# Side-chain substitutions in a minibinder against a Chloracidobacterium CoA-binding protein

The starting design is a 64-residue minibinder that lays two helices and their connecting loop against a CoA-binding protein from Chloracidobacterium. All structures and outcomes here are computed predictions, not experimental measurements.

Target sequence: MAWIFERCRRIAVVGLSSKPDRASYGVSRFMLEWGYDIVPVNPMETEVFGRTSHPDLASVPGEIDLVNVFRRSEDAPPIVEAAIAKGAKALWLQLGVVHPSIQRARDAGLRVIADRCLMIERQRLA

Starting design: NNLSAAELEERMEELLRIMEPLMRELARDDPDGGEGEEDIEIDRKDEKLFPMYFDLFRRLRRLQ

Folding the sequences together gives this model.
Amino acid sequence: MAWIFERCRRIAVVGLSSKPDRASYGVSRFMLEWGYDIVPVNPMETEVFGRTSHPDLASVPGEIDLVNVFRRSEDAPPIVEAAIAKGAKALWLQLGVVHPSIQRARDAGLRVIADRCLMIERQRLA
Amino acid sequence: NNLSAAELEERMEELLRIMEPLMRELARDDPDGGEGEEDIEIDRKDEKLFPMYFDLFRRLRRLQ
Repeated sequence: MAWIFERCRRIAVVGLSSKPDRASYGVSRFMLEWGYDIVPVNPMETEVFGRTSHPDLASVPGEIDLVNVFRRSEDAPPIVEAAIAKGAKALWLQLGVVHPSIQRARDAGLRVIADRCLMIERQRLA
Repeated sequence: NNLSAAELEERMEELLRIMEPLMRELARDDPDGGEGEEDIEIDRKDEKLFPMYFDLFRRLRRLQ
């Protein structure tokens, strides 16, 4: 877990909402204020935190270190494949998100965390 | 109110212990990043916890 926070700077947040009462917003704002580079990925958003929201991972220009996922578990498989194809170093499924398909990311060499909160774990290591 | 860094960290941990199960429960029933076409405001029980947490976090950073 510490490896991820040391090696990952640019985080694509799949399912990042612009609504302030949503966990995806609060968690991502925390990571942004901590000093990480946040890239919103949500087809229902145009901009979050003053940053363009992309419709999918493939549309994000440049390299992504960490893919952070706020989606239903049943929606995980295509995101897992997209993270592998993007060449991400790590895949992090948020609280309540677990799917067997994440094993494909592990087999491809990604570090994988599931059913944990990026904010909570960042704070606990500090 | 001049909490020490250790006291701020303790208060933040207490909030995280409350927030974690709520976020997990909401993700199962009302996942973030909604797929809907309309922006519907729903009153959520966890809406005050993030502002409280951020206040403590920013206070801690000012001490360090």

On the binder's first helix, Leu16, Glu20 and Met23 cover a largely nonpolar patch that includes target Leu95, Cys117 and Ile120. Binder Glu13 and Arg24 flank them, forming salt bridges with target Arg124 and Asp115, respectively. The acidic loop faces target Arg22, Arg71 and Arg72. On the second helix, Phe50, Tyr53, Phe54 and Phe57 form an aromatic strip along target Val27, Phe30, Trp34 and Met119.

Each round modifies the baseline, meaning the best design so far, and is judged against it.

## 1. Phe54→Met

Binder Phe54 rests against target Gly26, Arg29, Phe30 and Glu33. Methionine here is predicted to stabilize the complex, and it enters the baseline. Met54 keeps only the contacts with target Phe30 and Glu33. A flexible, unbranched side chain may fit this helical surface more easily than a rigid ring, even though it touches less.

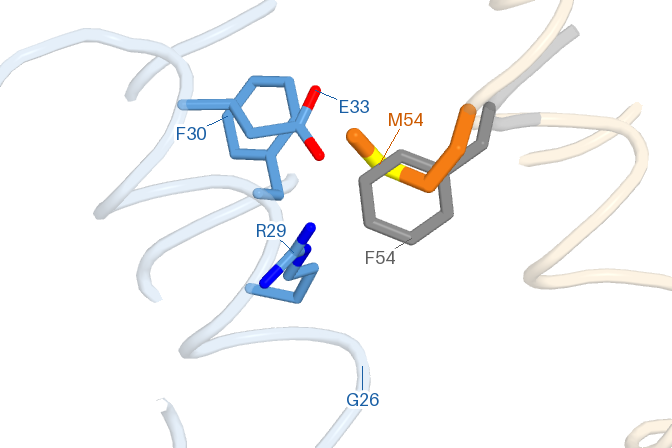
Phe54→Met, with the old side chain in gray, the new one in orange, and target Gly26, Arg29, Phe30 and Glu33 in blue. Throughout, dashed lines are the polar contacts of just the one model drawn; only those that persist from model to model count as bonds in the text.

## 2. Ala27→Asn

Ala27, on the binder's first helix, grazes target Leu95. Predicted stability is about the same with asparagine, so the baseline stands. The new amide hydrogen-bonds to the backbone of target Leu95, a gain perhaps offset by the cost of stripping water from polar groups.

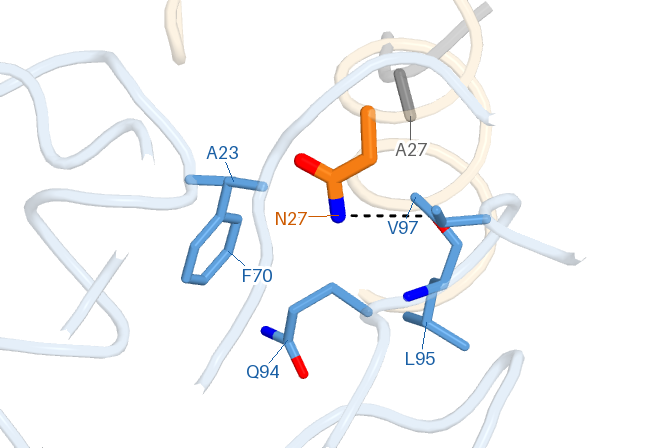
Ala27→Asn near target Phe70, Gln94, Leu95 and Val97.

## 3. Phe50→Tyr

Binder Phe50 nestles among target Ala23, Gly26, Val27 and Met119. Tyrosine is predicted to destabilize the complex severely and is not kept. The binder can no longer be placed reliably. The likely explanation is that this nonpolar site offers the added hydroxyl neither room nor a hydrogen-bonding partner.

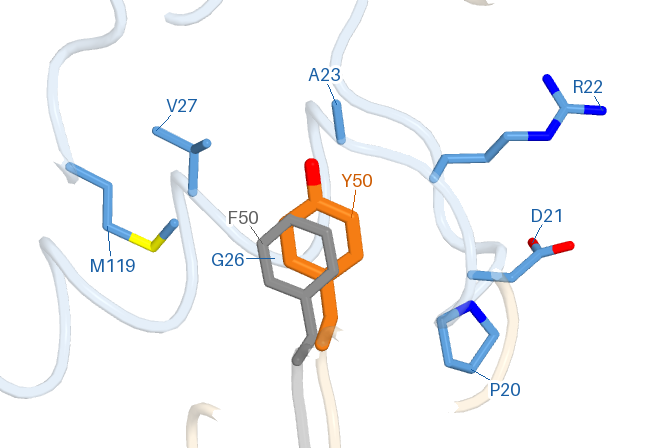
Phe50→Tyr with target Ala23, Gly26, Val27 and Met119.

## 4. Leu16→Gln + Arg44→Lys + Met54→Lys

Binder Leu16 contacts target Ile120 and Gln123. On the second helix, Arg44 forms a salt bridge and a hydrogen bond with target Asp21, and Met54 meets target Phe30 and Glu33. Together the substitutions are predicted to destabilize the complex greatly, and all are dropped. No dependable binding arrangement emerges. Making two hydrophobic contacts polar is a plausible cause, but the individual effects cannot be separated.

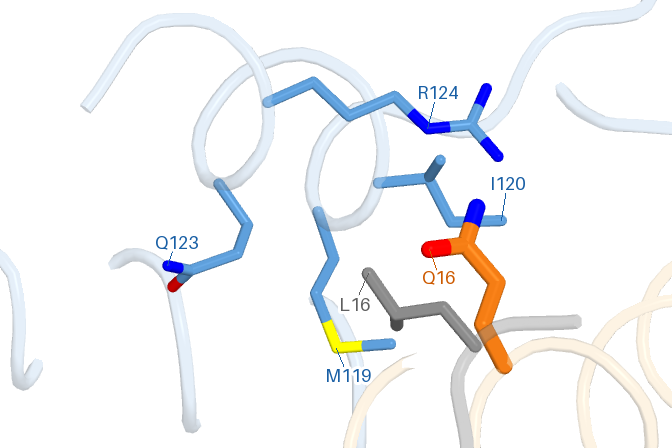
Leu16→Gln near target Ile120 and Gln123, with the variant laid onto the earlier design's pose.

## 5. Glu35→Lys

In the current baseline, binder loop residue Glu35 has no persistent target contact. Reversing its charge is predicted to leave stability essentially unchanged, and glutamate stays. Lys35 brushes target Met44, while binder Asp32 comes near the similarly charged target Asp75. Position 35 seems too loosely engaged for its charge to matter much.

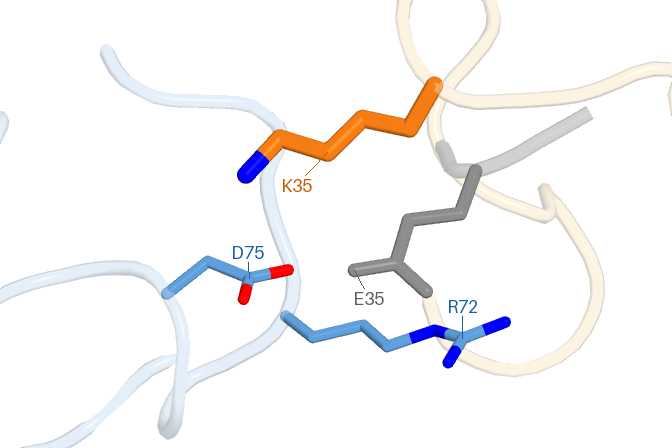
Glu35→Lys with target Arg72 and Asp75.

## 6. Met23→Val + Asp32→Ala

Binder Met23 reaches target Ala23, Leu95, Cys117 and Ile120. In the loop, Asp32 touches target Arg22 and hydrogen-bonds to target Ala23 and Ser24. A large destabilization is predicted, so the pair is discarded. The binder's position becomes uncertain. Valine lacks methionine's reach and alanine cannot form side-chain hydrogen bonds, so either could be responsible.

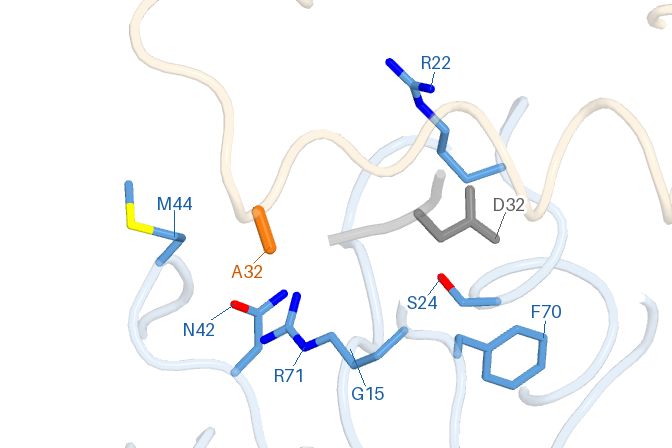
Asp32→Ala near target Arg22, Ser24 and Phe70, with the variant laid onto the earlier design's pose.

## 7. Asp30→Gly + Met54→Gly

Binder Asp30 forms a salt bridge from the loop to target Arg22, and binder Met54 lies against target Phe30 and Glu33. The two glycines are predicted to destabilize the complex sharply, leaving the baseline as it was. No convincing docked structure results. Beyond removing both side chains, glycine may loosen the loop and weaken the second helix.

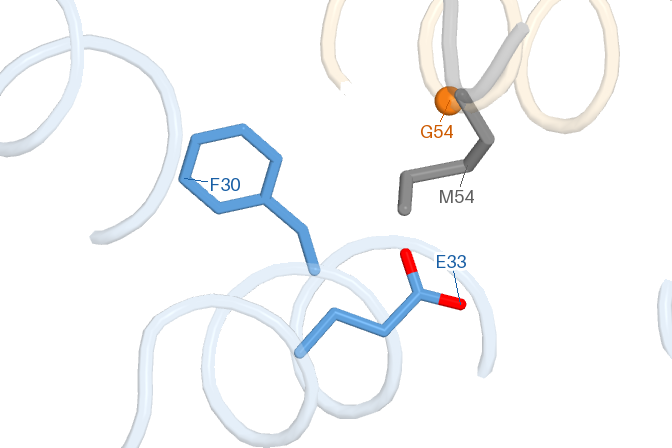
Met54→Gly with target Phe30 and Glu33.

## 8. Leu26→Gln + Ala27→Asn + Asp43→Gly

Binder Leu26 on the first helix and Asp43 on the second lack consistent target contacts, while Ala27 just reaches target Leu95. This combination is predicted to stabilize the complex and becomes the baseline.

Gln26 hydrogen-bonds to the backbone of target Asp21 and Ala23 and leans on target Arg22. Asn27 bonds to the backbone of target Leu95, and Gly43 remains unengaged. Binder Arg24 and Arg28 now touch target Gly96, and the backbone of binder Asp29 bonds to target Arg72, although binder Tyr53 loses its hydrogen bond to target Gln123. Because Asn27 alone made little difference, Gln26 is a plausible contributor, but its effect is not isolated.

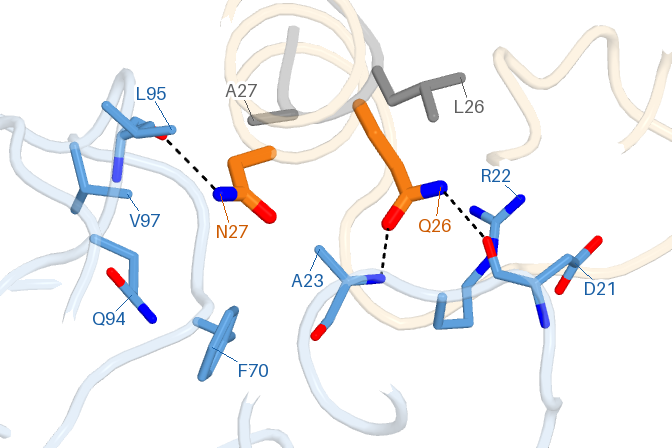
Leu26→Gln and Ala27→Asn with target Asp21, Arg22, Ala23 and Leu95.

## 9. Met54→Tyr

Binder Met54 still contacts target Phe30 and Glu33. Tyrosine is predicted to destabilize the complex strongly, so methionine remains. Tyr54 touches target Gly26, Arg29 and Phe30 and hydrogen-bonds to the Gly26 backbone, while the backbone of binder Ile40 bonds to target Arg22. As in round 1, an aromatic ring appears to fit less well here despite its extra contacts.

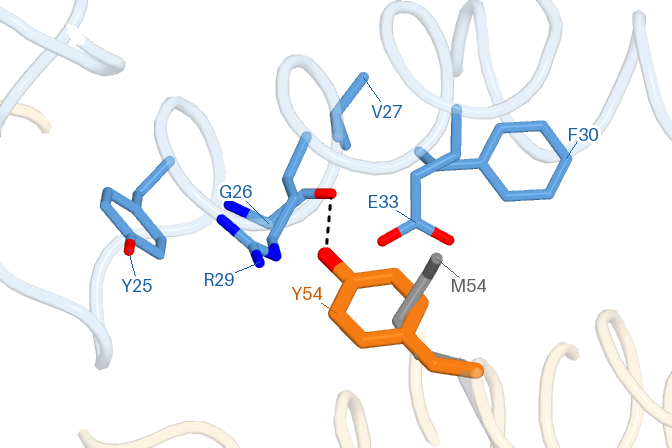
Met54→Tyr with target Gly26, Arg29, Phe30 and Glu33.

## 10. Asp39→Trp + Tyr53→Asn + Phe57→Val

On the binder's second helix, Asp39 pairs with target Arg22, Tyr53 covers target Phe30 and Met119, and Phe57 meets target Phe30 and Trp34. The predicted complex is far less stable, and none of the three is retained. The variant has no well-defined placement. Removing two rings around target Phe30 probably hurts, though losing the salt bridge may also matter.

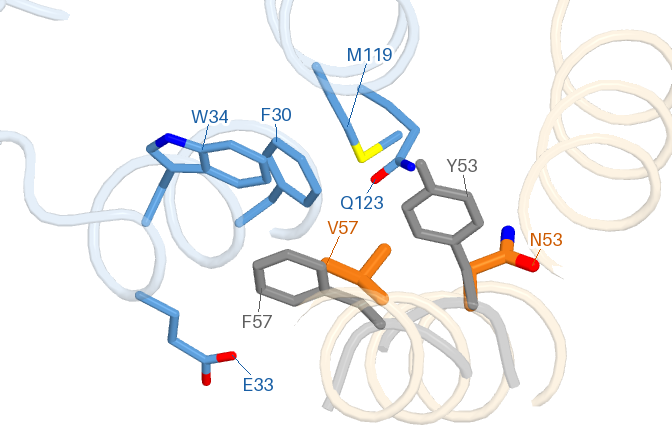
Tyr53→Asn and Phe57→Val with target Phe30, Trp34 and Met119.

## 11. Asn27→Tyr

Binder Asn27 hydrogen-bonds to the backbone of target Leu95. With tyrosine, predicted stability hardly changes, and asparagine is kept. The ring contacts target Phe70, Arg71, Gln94 and Val97, but binder Arg28 leaves target Gly96, and binder Asp29 and Asp30 lose backbone hydrogen bonds to target Arg72 and Arg22. The gains and losses may cancel.

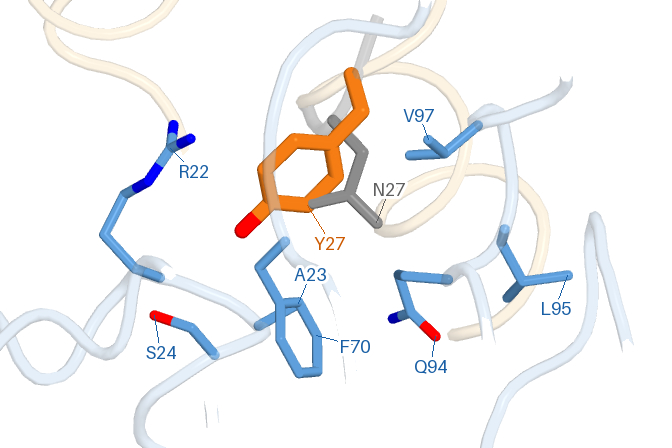
Asn27→Tyr with target Phe70, Gln94, Leu95 and Val97.

## 12. Met23→Gln

Binder Met23 sits against target Ala23, Leu95, Cys117 and Ile120. Glutamine is predicted to destabilize the complex and is set aside. It retains only target Ala23 and Leu95. Binder Glu20, Arg28 and Asp39 also lose interactions with target Ile120, Gly96 and Arg22, respectively, while binder Tyr53 regains its bond to target Gln123. The two side chains are similar in length, which suggests that this site needs nonpolar character.

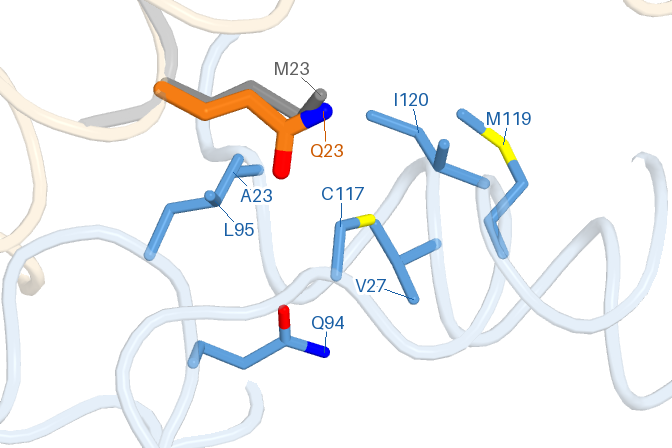
Met23→Gln with target Ala23, Leu95, Cys117 and Ile120.

## 13. Met54→Leu

Leucine replaces the binder methionine that touches target Phe30 and Glu33. The predicted effect is neutral, and the baseline is unchanged. Leu54 keeps target Phe30 and trades Glu33 for Arg29, consistent with a preference for medium-sized, nonaromatic hydrophobic residues.

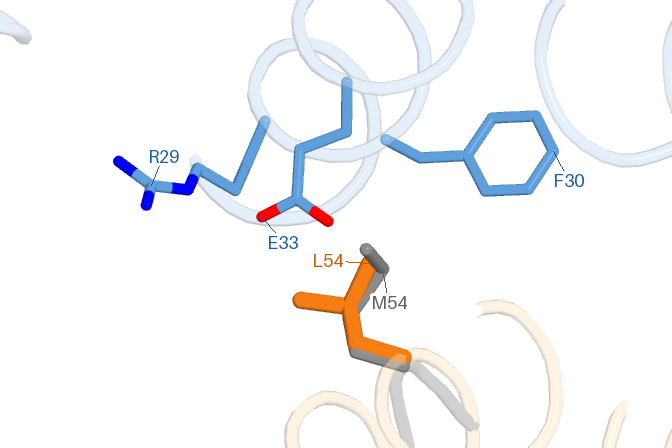
Met54→Leu with target Arg29, Phe30 and Glu33.

## 14. Phe57→Leu

Binder Phe57 spans target Phe30 and Trp34. This substitution is predicted to destabilize the complex greatly and is not adopted. Leu57 reaches target Phe30 but loses Trp34. Hydrophobicity alone seems insufficient here, probably because a broad ring is needed to engage both aromatic partners.

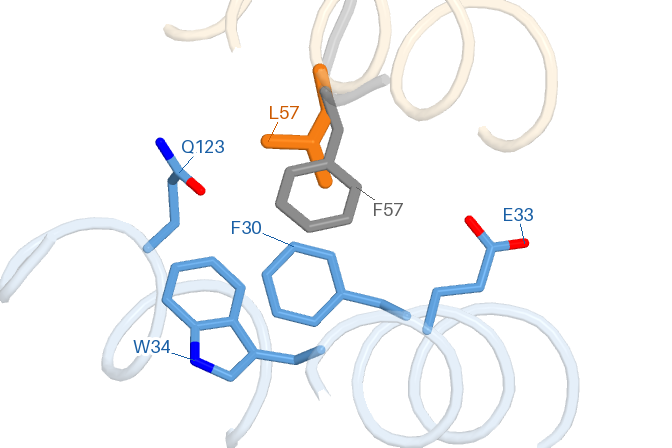
Phe57→Leu with target Phe30 and Trp34.

## 15. Leu16→Ala

Leu16, on the binder's first helix, touches target Ile120. Alanine is predicted to stabilize the complex and is carried forward. It preserves that contact, and binder Glu20 gains a salt bridge with target Arg124. A small, helix-favoring residue may let the neighboring charges approach each other.

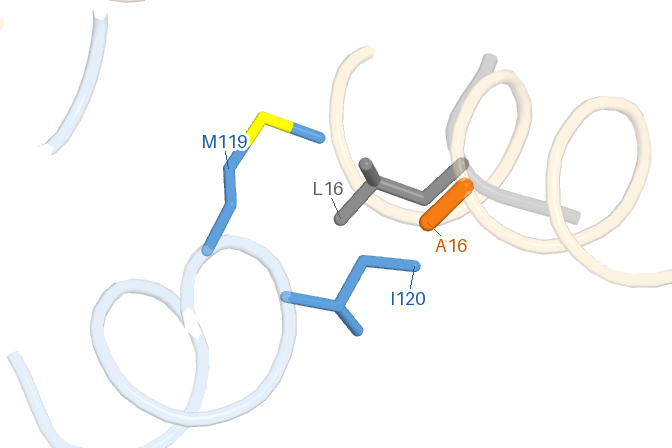
Leu16→Ala with target Met119 and Ile120.

## 16. Ala16→Pro + Gln26→Asn + Pro31→Leu

Binder Ala16 contacts target Ile120, Gln26 bonds to the target backbone at Asp21 and Ala23, and loop residue Pro31 rests on target Phe70, Arg71 and Arg72. The prediction is a major destabilization, so the baseline holds.

Pro16 still touches target Ile120, but Asn26 has no lasting contact and Leu31 moves to target Pro43. Among other shifts, binder Glu13 loses its salt bridge with target Arg124. Proline may distort the helix, asparagine may be too short, and leucine may reshape the loop, although their separate contributions are unknown.

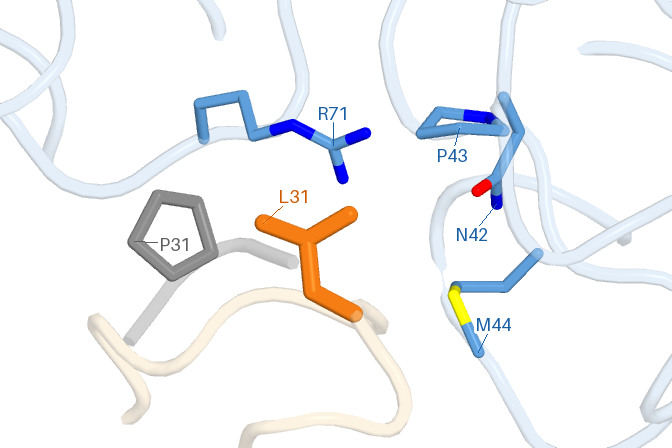
Pro31→Leu near target Asn42, Pro43, Met44 and Arg71, with the old binder laid onto the new pose.

## 17. Glu20→Leu

Binder Glu20 lies across target Leu95 and Ile120 and pairs with target Arg124. Leucine is predicted neither to stabilize nor to destabilize the complex appreciably, and glutamate remains. Leu20 contacts only target Leu95. A better hydrophobic match there may compensate for the lost interactions.

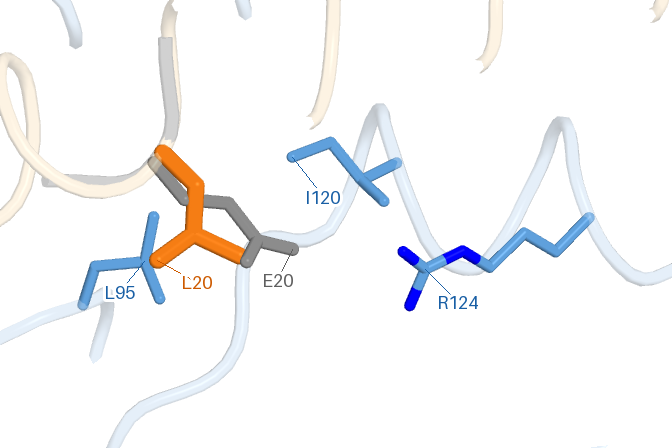
Glu20→Leu with target Leu95, Ile120 and Arg124.

## 18. Asp29→Arg + Asp46→Ser

Asp29, ending the binder's first helix, skims target Arg72, while Asp46 on the second has no regular partner. The pair is predicted to stabilize the complex and joins the baseline.

Both new residues remain peripheral, with Arg29 grazing target Arg72 and Ser46 grazing target Asp21 and Ala23. Elsewhere, binder Met23 regains contact with target Ile120, binder Glu20 nears the like-charged target Glu121, and the loop's hydrogen bonds rearrange. These contacts do not clearly explain the improvement.

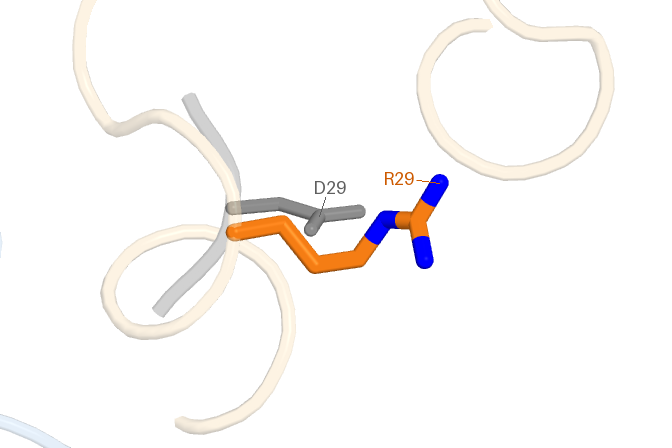
Asp29→Arg, with no target residue close enough to be drawn.

## The best design

The best design carries Leu16→Ala + Leu26→Gln + Ala27→Asn + Asp29→Arg + Asp43→Gly + Asp46→Ser + Phe54→Met. Its complex is predicted to be far more stable than that of the starting design, and its interface is modelled with confidence.

Final sequence: NNLSAAELEERMEELARIMEPLMREQNRRDPDGGEGEEDIEIGRKSEKLFPMYMDLFRRLRRLQ

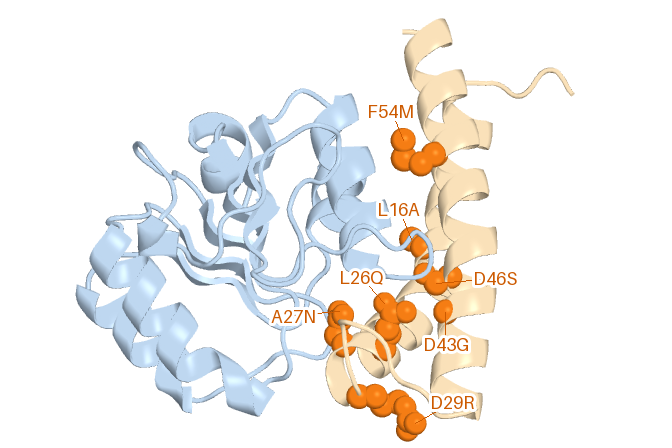
The whole final complex, with the target in pale blue, the binder in pale orange, and side chains that differ from the start as orange spheres.

## What this target wants from a binder

The predictions favor hydrophobic anchors on both binder helices: Met23 against target Leu95, Cys117 and Ile120, Phe50 against target Val27 and Met119, and Phe57 across target Phe30 and Trp34. Nearby, extra bulk brings no predicted benefit. Binder position 54 does best with methionine or leucine, and position 16 prefers alanine to leucine.

Near the loop, the favored designs use Gln26 and Asn27 to hydrogen-bond to the target backbone, and keep Pro31 against target Phe70, Arg71 and Arg72. Support for binder Gln26, Pro31 and Tyr53 comes only from combined substitutions. Binder positions 20, 27 and 35 tolerate the alternatives tried.

The predictions argue against tyrosine at binder positions 50 and 54, a polar amide at 23, and loss of the ring at 57. Combinations placing lysine or glycine at 54, or glutamine or proline at 16, also fare poorly. Overall, they favor side chains that match the local shape and polarity of the target over those that simply add contacts.